Computed effects of mutations in a nanobody against a RelE/StbE-family toxin

The target is a type II toxin-antitoxin system mRNA interferase toxin of the RelE/StbE family, from a candidate-phylum bacterium. Toxins of this family halt translation by cutting mRNA. The binder is a nanobody of 122 residues. All structures and binding effects described here are computed estimates, and none has been tested by experiment. Residues are numbered sequentially along each chain shown, not by an antibody scheme.

Target sequence: MKIISIKISSHYAKTFDCLPQRAQRKAIEKIKVFQENPFDLSLRTHPLSGKEYKTWAFWIDFRYRIKFFFLSEREVLFLEAGTHSIYK

Starting design: EVQLQASGGGFVQPGGSLRLSCAASGSITIFLSVGWFRQAPGKEREFVSAIRVVGSTGSYYADSVKGRFTISRDNSKNTVYLQMNSLRAEDTATYYCAPYLKGSKEPFADYWGQGTQVTVSS

Folding the sequences together gives this model.
């Protein structure tokens, strides 16, 4: 299942900018994997519990994640990049 | 699948001008910044210019092209442009566009696209 549309929020852009450069590079690599298959095993994509409807995350690496919504089956909105704090 | 596709190359005499286009097949903003890179036969790929495509615009240039090349964006068309003026023989190369990380000269070399040929000769 390929993702055909990725949108970002201003909050995502700000939080991405705060990542260490090595995590930023890894994120760009993982986003390419995500576009081809958002459920690729290397991403460890999973739903988040809590208040936000349809909120999910995938791994950049052990420390960093990207939080997102599915807007449709093949469209997503990236909300935030950061550590485990996005799991609150 | 979001890809970056370079176009607009061609043959031009020294002192001439070309405008290159880098079009995204989806939203260009996913990359946050987009850069131009070039590679001549037998040489390593080198950085040319980059632009931030979200928030406040920032532009960066390699010393060899400053004052001659201008990078710009049109977010409504998901496109970044490179206006190349005062072209020289040493600008002859295949030009690629790709995601850019500020402060990094290491390209995402095989990320997307085939590039566009620019040839400057008398």
């Amino acid at each position: 299942m390929k993702i055909i549309s990725i949108k970002i929020s201003s909050h995502y852009a700000k939080t991405f900018d705060c990542l260490p450069q090595r995590a930023q590079r890894k994120a760009i690599e993982k986003i390419k994997v995500f576009q081809e298959n958002p459920f690729d095993l290397s991403l460890r994509t999973h739903p988040l519990s809590g208040k936000e409807y349809k909120t999910w995350a995938f791994w950049i690496d052990f420390r960093y994640r990207i939080k997102f919504f599915f807007l449709s089956e093949r469209e997503v909105l990236f909300l935030e990049a950061g550590t485990h704090s996005i799991y609150k | 699948e979001v890809q970056l596709q370079a176009s607009g190359g061609g043959f031009v005499q020294p002192g001439g001008s070309l405008r290159l286009s880098c079009a995204a097949s989806g939203s260009i903003t996913i990359f946050l910044s987009v850069g131009w890179f070039r590679q001549a036969p037998g040489k390593e790929r080198e950085f040319v210019s980059a632009i931030r495509v979200v928030g406040s615009t920032g532009s960066y240039y390699a010393d060899s092209v400053k004052g001659r090349f201008t990078i710009s964006r049109d977010n409504s068309k998901n496109t970044v442009y490179l206006q190349m003026n005062s072209l020289r023989a040493e600008d002859t190369a295949t030009y690629y566009c790709a995601p850019y990380l500020k402060g990094s000269k290491e390209p995402f070399a095989d990320y997307w696209g085939q590039g566009t040929q620019v040839t400057v000769s008398s």

In its modelled complex, the starting design lies mainly against helical residues of the target. In CDR1, I30 meets target I6, I31 and F78, and L32 rests on F16. In CDR2, R52 forms a salt bridge with D17, and V54 touches the strand residue I8. CDR3 supplies most of the remainder: P99, L101, F108 and Y111 gather around I28, K102 and E106 make backbone hydrogen bonds to Q21 and R25, and S104 hydrogen-bonds to R25. From the framework, V2 contacts Q35, while E1 lies near E36, a residue of the same charge. This design is the first reference.

1. Consider L101V, in CDR3. Relative to the starting design, the predicted affinity of this binder for the target is raised. L101 lies against Q24, R25 and I28 of the target; V101 keeps Q24 and R25 but exchanges I28 for Q21. Elsewhere, D110 now reaches K32. The smaller nonpolar side chain possibly fits this mixed surface more closely. The mutant becomes the reference.

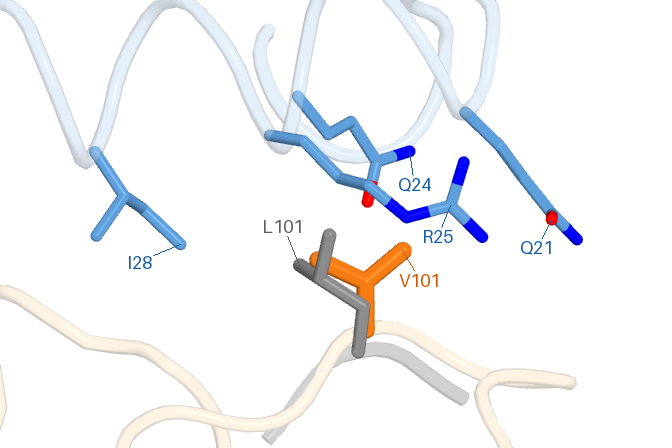
Close-up of L101V, with the old side chain in gray, the new one in orange, and target residues Q21, Q24, R25 and I28 in blue. Only one of the repeated predictions is pictured each time, with dashes for its possible hydrogen bonds; the text counts only contacts that most of the models share.

2. Applied to this binder, L32S, in CDR1, is predicted to be strongly detrimental to binding the target. In the reference, L32 sits on target residues A13 and F16. With serine the model no longer settles on a reliable placement, so no new contacts can be read. A small polar side chain probably offers these nonpolar neighbours too little. The reference stays.

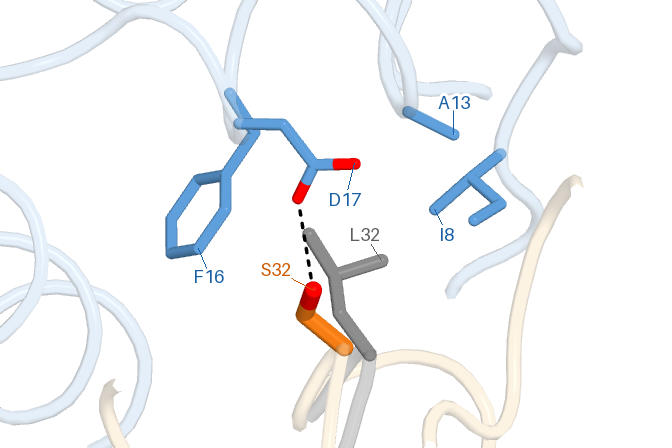
Close-up of L32S near target residues I8, A13, F16 and D17.

3. The combined change of L32Y in CDR1 and V101F in CDR3 seems to hurt badly, by prediction. L32 covers A13 and F16, and V101 touches Q21, Q24 and R25; neither replacement has a dependable position in the model. Both new side chains are larger and may crowd the interface, though the pair cannot show which matters more. The reference is unchanged.

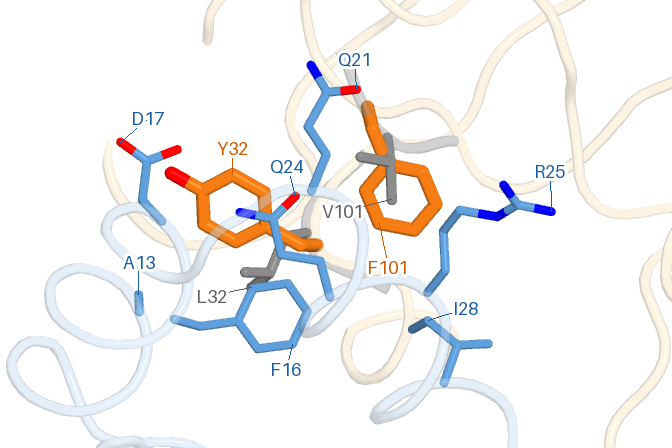
Close-up of L32Y and V101F, with target residues A13, F16, D17, Q21, Q24, R25 and I28.

4. Consider I30H in CDR1 together with K102H in CDR3. Relative to the reference, the predicted affinity for the target is greatly lowered. I30 contacts the target's I6, while K102 only grazes Q21. The mutant's pose is too uncertain to assign contacts to either histidine. Histidine is more polar than isoleucine and probably suits I6 less well, but the two effects are not separated. The reference stands.

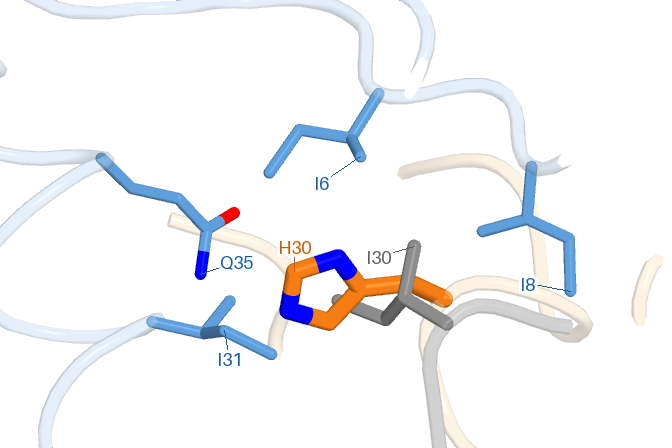
Close-up of I30H, laid onto the earlier design's pose, with target residues I6, I8, I31 and Q35.

5. Applied to this binder, L32A in CDR1 with P99Y and V101P in CDR3 is predicted to be severely detrimental to binding the target. The three original residues contact A13 and F16, then I28, then Q21, Q24 and R25, respectively. None of the replacements can be placed with confidence. Alanine has less nonpolar surface to offer A13 and F16, which may contribute, but the trial isolates no single cause. The reference is retained.

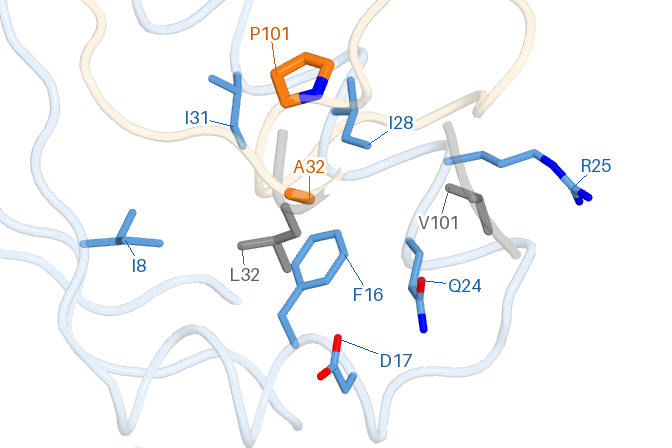
Close-up of L32A and V101P, laid onto the earlier design's pose, with target residues I8, F16, D17, Q24, R25, I28 and I31.

6. The V54R change in CDR2, made with F108Y in CDR3, seems to hurt a great deal in the prediction. V54 lightly meets I8 and A13, and F108 lies on R25 and I28. The model gives no trustworthy arrangement for the new pair. Arginine brings a charge beside two nonpolar target residues, a likely but unisolated disadvantage. The reference does not move.

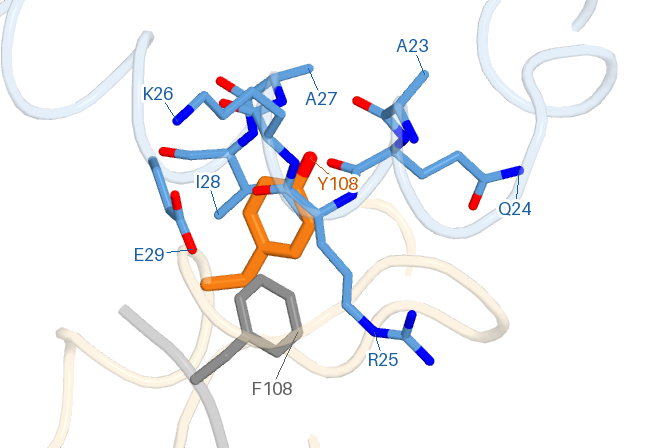
Close-up of F108Y, laid onto the earlier design's pose, with target residues A23, Q24, R25, K26, A27, I28 and E29.

7. Consider K102S and F108L, both in CDR3. Relative to the reference, the predicted affinity of this binder for the target is lowered, though not drastically. S102 makes a backbone hydrogen bond to Q21, where K102 had only slight contact, and L108 still covers R25 and I28. The losses lie elsewhere: E1 gives up a salt bridge with K2, and D110 leaves K32. Those losses may outweigh the local gain. The mutant is not carried forward.

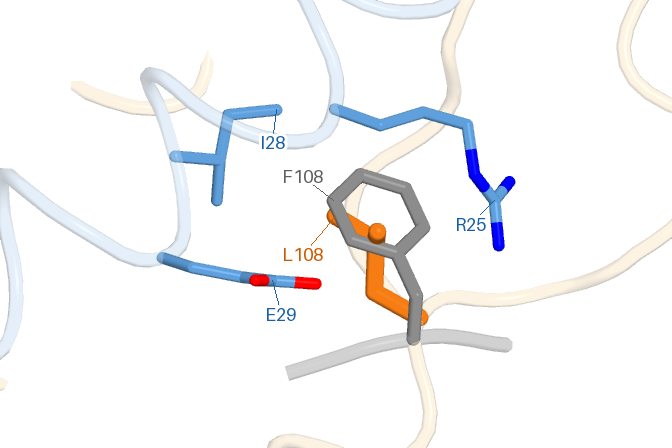
Close-up of F108L, with target residues R25, I28 and E29.

8. Applied to this binder, R52T in CDR2 with V101L and Y111W in CDR3 is predicted to be highly detrimental to binding the target. R52 forms the salt bridge with D17, V101 touches Q21, Q24 and R25, and Y111 contacts I28 and K32 while its side chain hydrogen-bonds to their backbones. No replacement has a reliable pose. Threonine carries no charge to pair with D17, a plausible part of the loss. The reference remains.

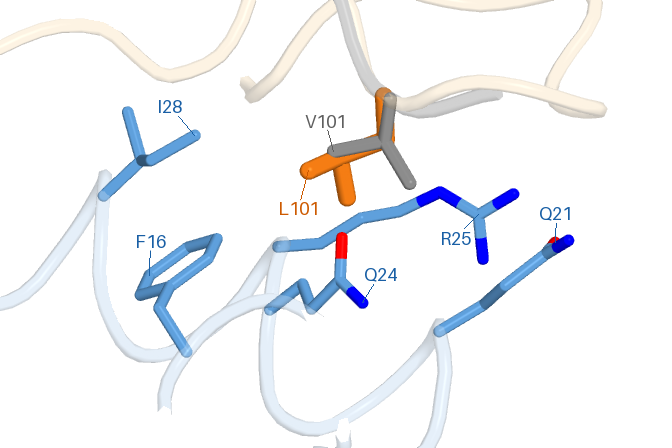
Close-up of V101L, laid onto the earlier design's pose, with target residues F16, Q21, Q24, R25 and I28.

9. The F108P and D110Q change, within CDR3, seems to hurt, according to the prediction. P108 trades R25 for E29 while keeping I28. Q110 meets E29 and K32, and its side chain hydrogen-bonds to the backbone of E29, but the backbone hydrogen bond from residue 110 to K32 disappears. V2 also loses Q35. The lost contacts may cost more than the new ones return. The reference is kept.

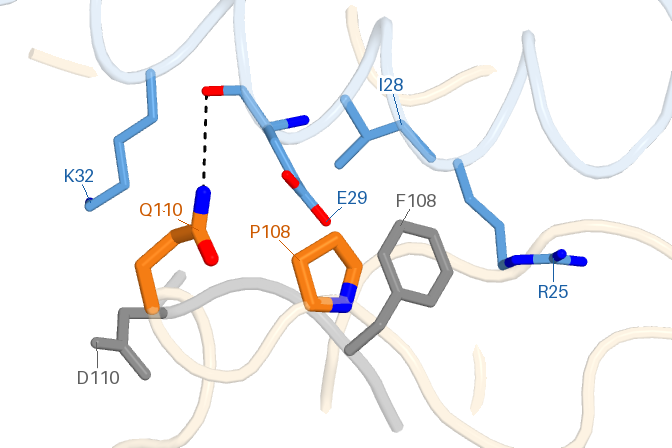
Close-up of F108P and D110Q, with target residues R25, I28, E29 and K32.

10. Consider I30F in CDR1, V53L in CDR2 and F108V in CDR3. Relative to the reference, the predicted affinity for the target is raised. F30 keeps I6 and adds I31 and Q35. Residue 53 has no lasting target contact before or after. V108 retains I28 but releases R25, to which P107 now makes a backbone hydrogen bond; E1 loses its salt bridge with K2. Phenylalanine's larger nonpolar surface probably suits the two isoleucines, although the gain belongs to the trio. This design becomes the reference.

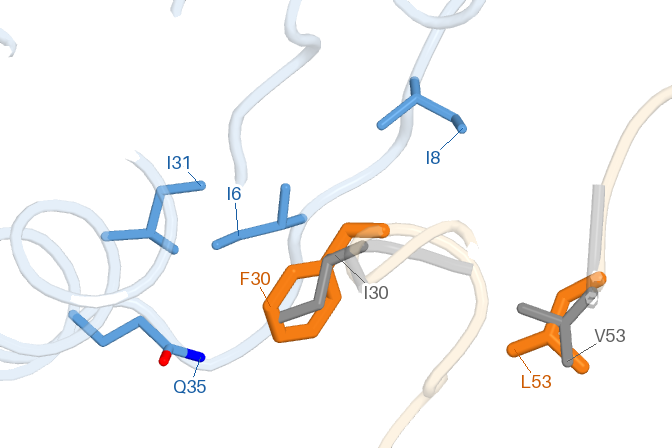
Close-up of I30F and V53L, with target residues I6, I8, I31 and Q35.

11. Applied to this binder, F30L in CDR1, R52H in CDR2 and S104H in CDR3 are together predicted to be severely detrimental to binding the target. F30 covers I6, I31 and Q35, R52 pairs with D17, and S104 hydrogen-bonds to R25. The model does not fix the mutant firmly enough to show what replaces these contacts. Histidine is often uncharged near neutral pH, so it is probably a weaker partner for D17. The reference holds.

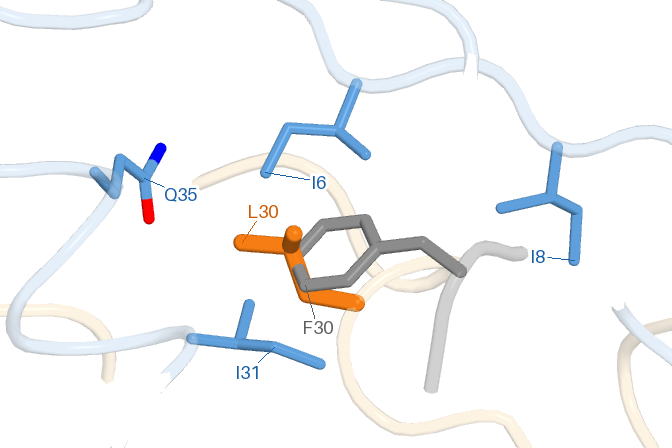
Close-up of F30L, with target residues I6, I8, I31 and Q35.

12. The V101Y, G103N and E106Y change, all in CDR3, seems to hurt severely, as predicted. V101 rests against Q21, Q24 and R25, G103 slightly touches Q21, and E106 makes a backbone hydrogen bond to R25. The modelled position of the mutant is unreliable, leaving its contacts unknown. Tyrosine and asparagine are larger than the valine and glycine they replace, so crowding is possible. The reference carries on unchanged.

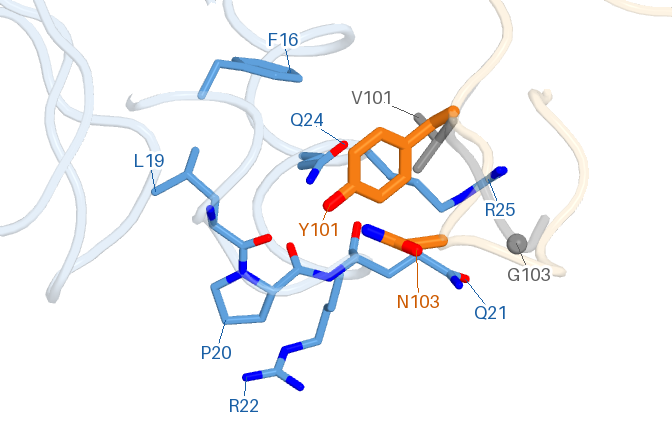
Close-up of V101Y and G103N, laid onto the earlier design's pose, with target residues F16, L19, P20, Q21, R22, Q24 and R25.

13. Consider L32V in CDR1 with V108L and Y111L in CDR3. Relative to the reference, the predicted affinity for the target is sharply lowered. V32 keeps A13 and F16, and L108 gains Q24 and R25 beside I28. L111, however, retains only K32, without the tyrosine side chain's hydrogen bonds to the backbones of I28 and K32. Backbone hydrogen bonds from E106 to R25 and D110 to K32 vanish too. Leucine's inability to hydrogen-bond through its side chain may contribute. The reference stays in place.

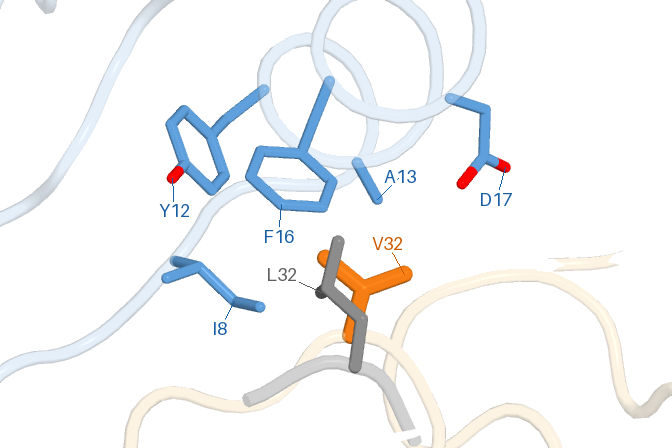
Close-up of L32V, with target residues I8, Y12, A13, F16 and D17.

14. Applied to this binder, V101W and D110Q, both in CDR3, are predicted to be strongly detrimental to binding the target. V101 contacts Q21, Q24 and R25; D110 touches K32 and makes a backbone hydrogen bond to it. The new complex has no pose certain enough to interpret. Tryptophan is far bulkier than valine and may not fit, but D110Q changes at the same time. The mutant is set aside.

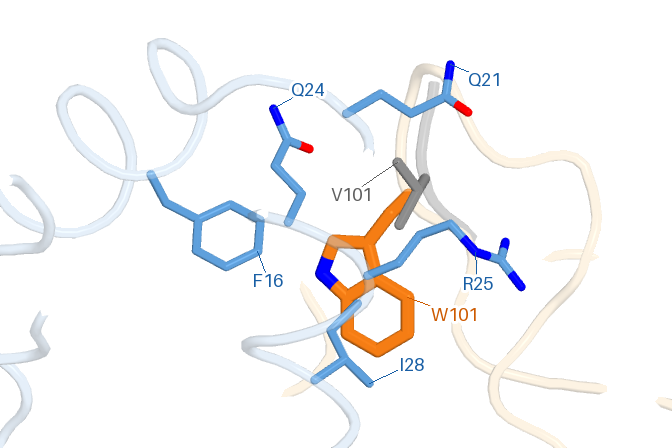
Close-up of V101W, laid onto the earlier design's pose, with target residues F16, Q21, Q24, R25 and I28.

15. The V34M change in CDR1, paired with D110A in CDR3, seems to help, in the prediction. Neither V34 nor M34 has a lasting contact with the target. A110 keeps the backbone hydrogen bond to K32 but loses the aspartate side chain, and Y111 no longer hydrogen-bonds to the backbone of I28. These contacts do not explain the gain, and the two mutations are not separated. The double mutant becomes the reference.

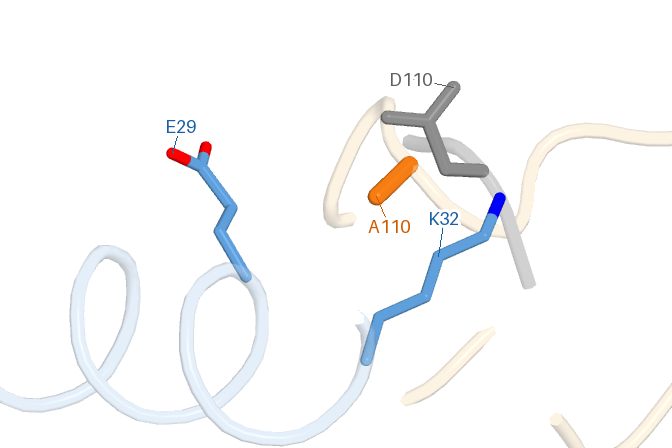
Close-up of D110A, with target residues E29 and K32.

16. Consider R52K in CDR2 with V108T and Y111W in CDR3. Relative to the reference, the predicted affinity for the target is lowered. K52 lacks the salt bridge that R52 makes with D17. T108 adds R25 to I28, and W111 adds I31 to I28 and K32, with a side-chain hydrogen bond to the backbone of I28. Yet F31 leaves I28, and the backbone hydrogen bonds from P107 to R25 and A110 to K32 are lost. Extra contact area probably does not repay the lost polar links. The reference is preserved.

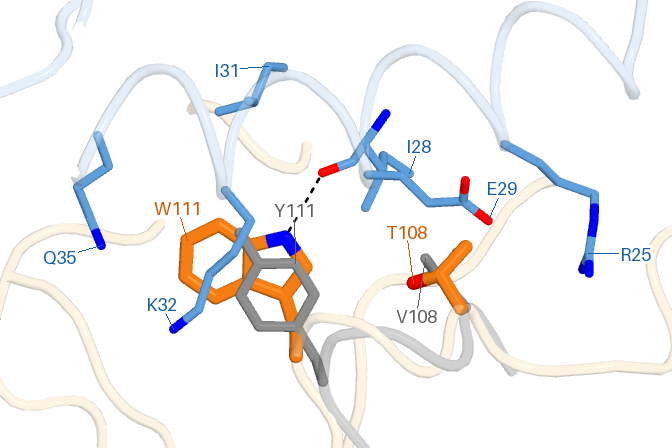
Close-up of V108T and Y111W, with target residues R25, I28, E29, I31, K32 and Q35.

17. Applied to this binder, L32E, in CDR1, is predicted to be extremely detrimental to binding the target. The leucine's contacts are again A13 and F16, and the glutamate's cannot be determined because the modelled pose is not secure. A negative charge is probably a poor match for these nonpolar residues. The reference is not replaced.

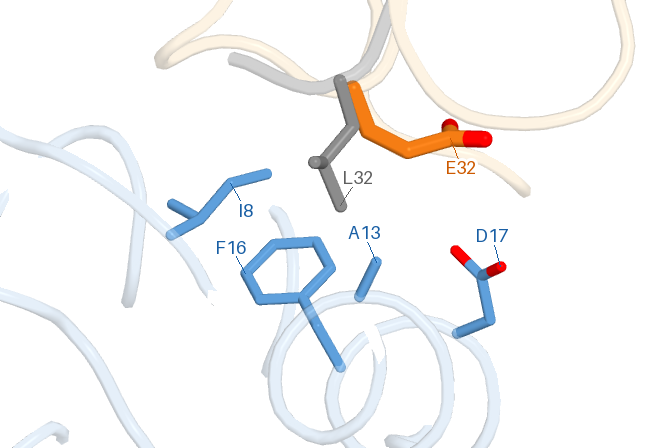
Close-up of L32E, laid onto the earlier design's pose, with target residues I8, A13, F16 and D17.

18. The L32I change in CDR1, with P107Q in CDR3, seems to do nothing appreciable to predicted binding. I32 keeps A13 and F16 and adds Y12. Q107 loses the backbone hydrogen bond to R25, leaving slight contact, while E106 exchanges its own backbone hydrogen bond to R25 for a salt bridge. The gains and losses may offset one another. The reference remains the design from trial 15.

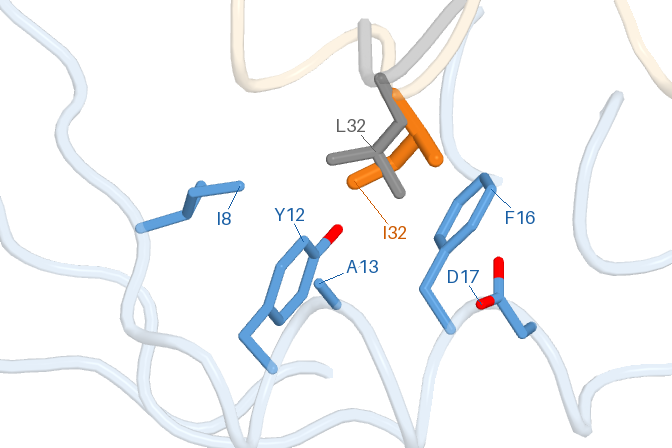
Close-up of L32I, with target residues I8, Y12, A13, F16 and D17.

The best design overall is therefore the one from trial 15, carrying I30F, V34M, V53L, L101V, F108V and D110A. Its predicted binding is far better than that of the starting design, and its modelled interface is confident.

Final design: EVQLQASGGGFVQPGGSLRLSCAASGSITFFLSMGWFRQAPGKEREFVSAIRLVGSTGSYYADSVKGRFTISRDNSKNTVYLQMNSLRAEDTATYYCAPYVKGSKEPVAAYWGQGTQVTVSS

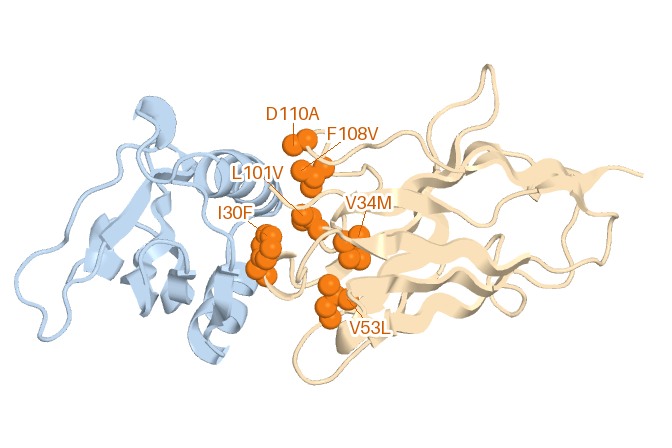
The whole final complex, with the target in pale blue, the binder in pale orange, and the side chains that differ from the start shown as orange spheres.

What the predictions favor is a nonpolar CDR1, a positive charge in CDR2 and a compact CDR3 with many backbone hydrogen bonds. At binder position 32, a mid-sized nonpolar side chain suits target A13 and F16. Leucine serves well, and isoleucine is tolerated alongside P107Q. Serine and glutamate, each tested alone, are strongly disfavored. At position 30, phenylalanine suits I6 and I31, though its benefit is seen only in a group of mutations.

At position 52, arginine pairs with D17. Threonine, histidine and lysine all appear in losing combinations, so keeping arginine is the cautious choice. At position 101, valine improves on leucine in a direct comparison beside Q21, Q24 and R25. The larger aromatic residues, and proline, appear only in losing combinations.

Around I28 and K32, the best design uses P99, V108 and Y111. Tryptophan or leucine at position 111 occurs only in combinations that lose. Backbone hydrogen bonds from G103 to Q21, from E106 and P107 to R25, and from A110 to K32 also tie CDR3 to the target. The modelled losses of the bond from position 110 all coincide with weaker predicted binding, which makes it worth preserving, though other changes accompany each loss.

The main things to avoid are polar or charged residues against A13 and F16, loss of the positive charge facing D17, and bulk at position 101. The contributions of V53L and V34M remain unresolved, since neither position has a lasting target contact.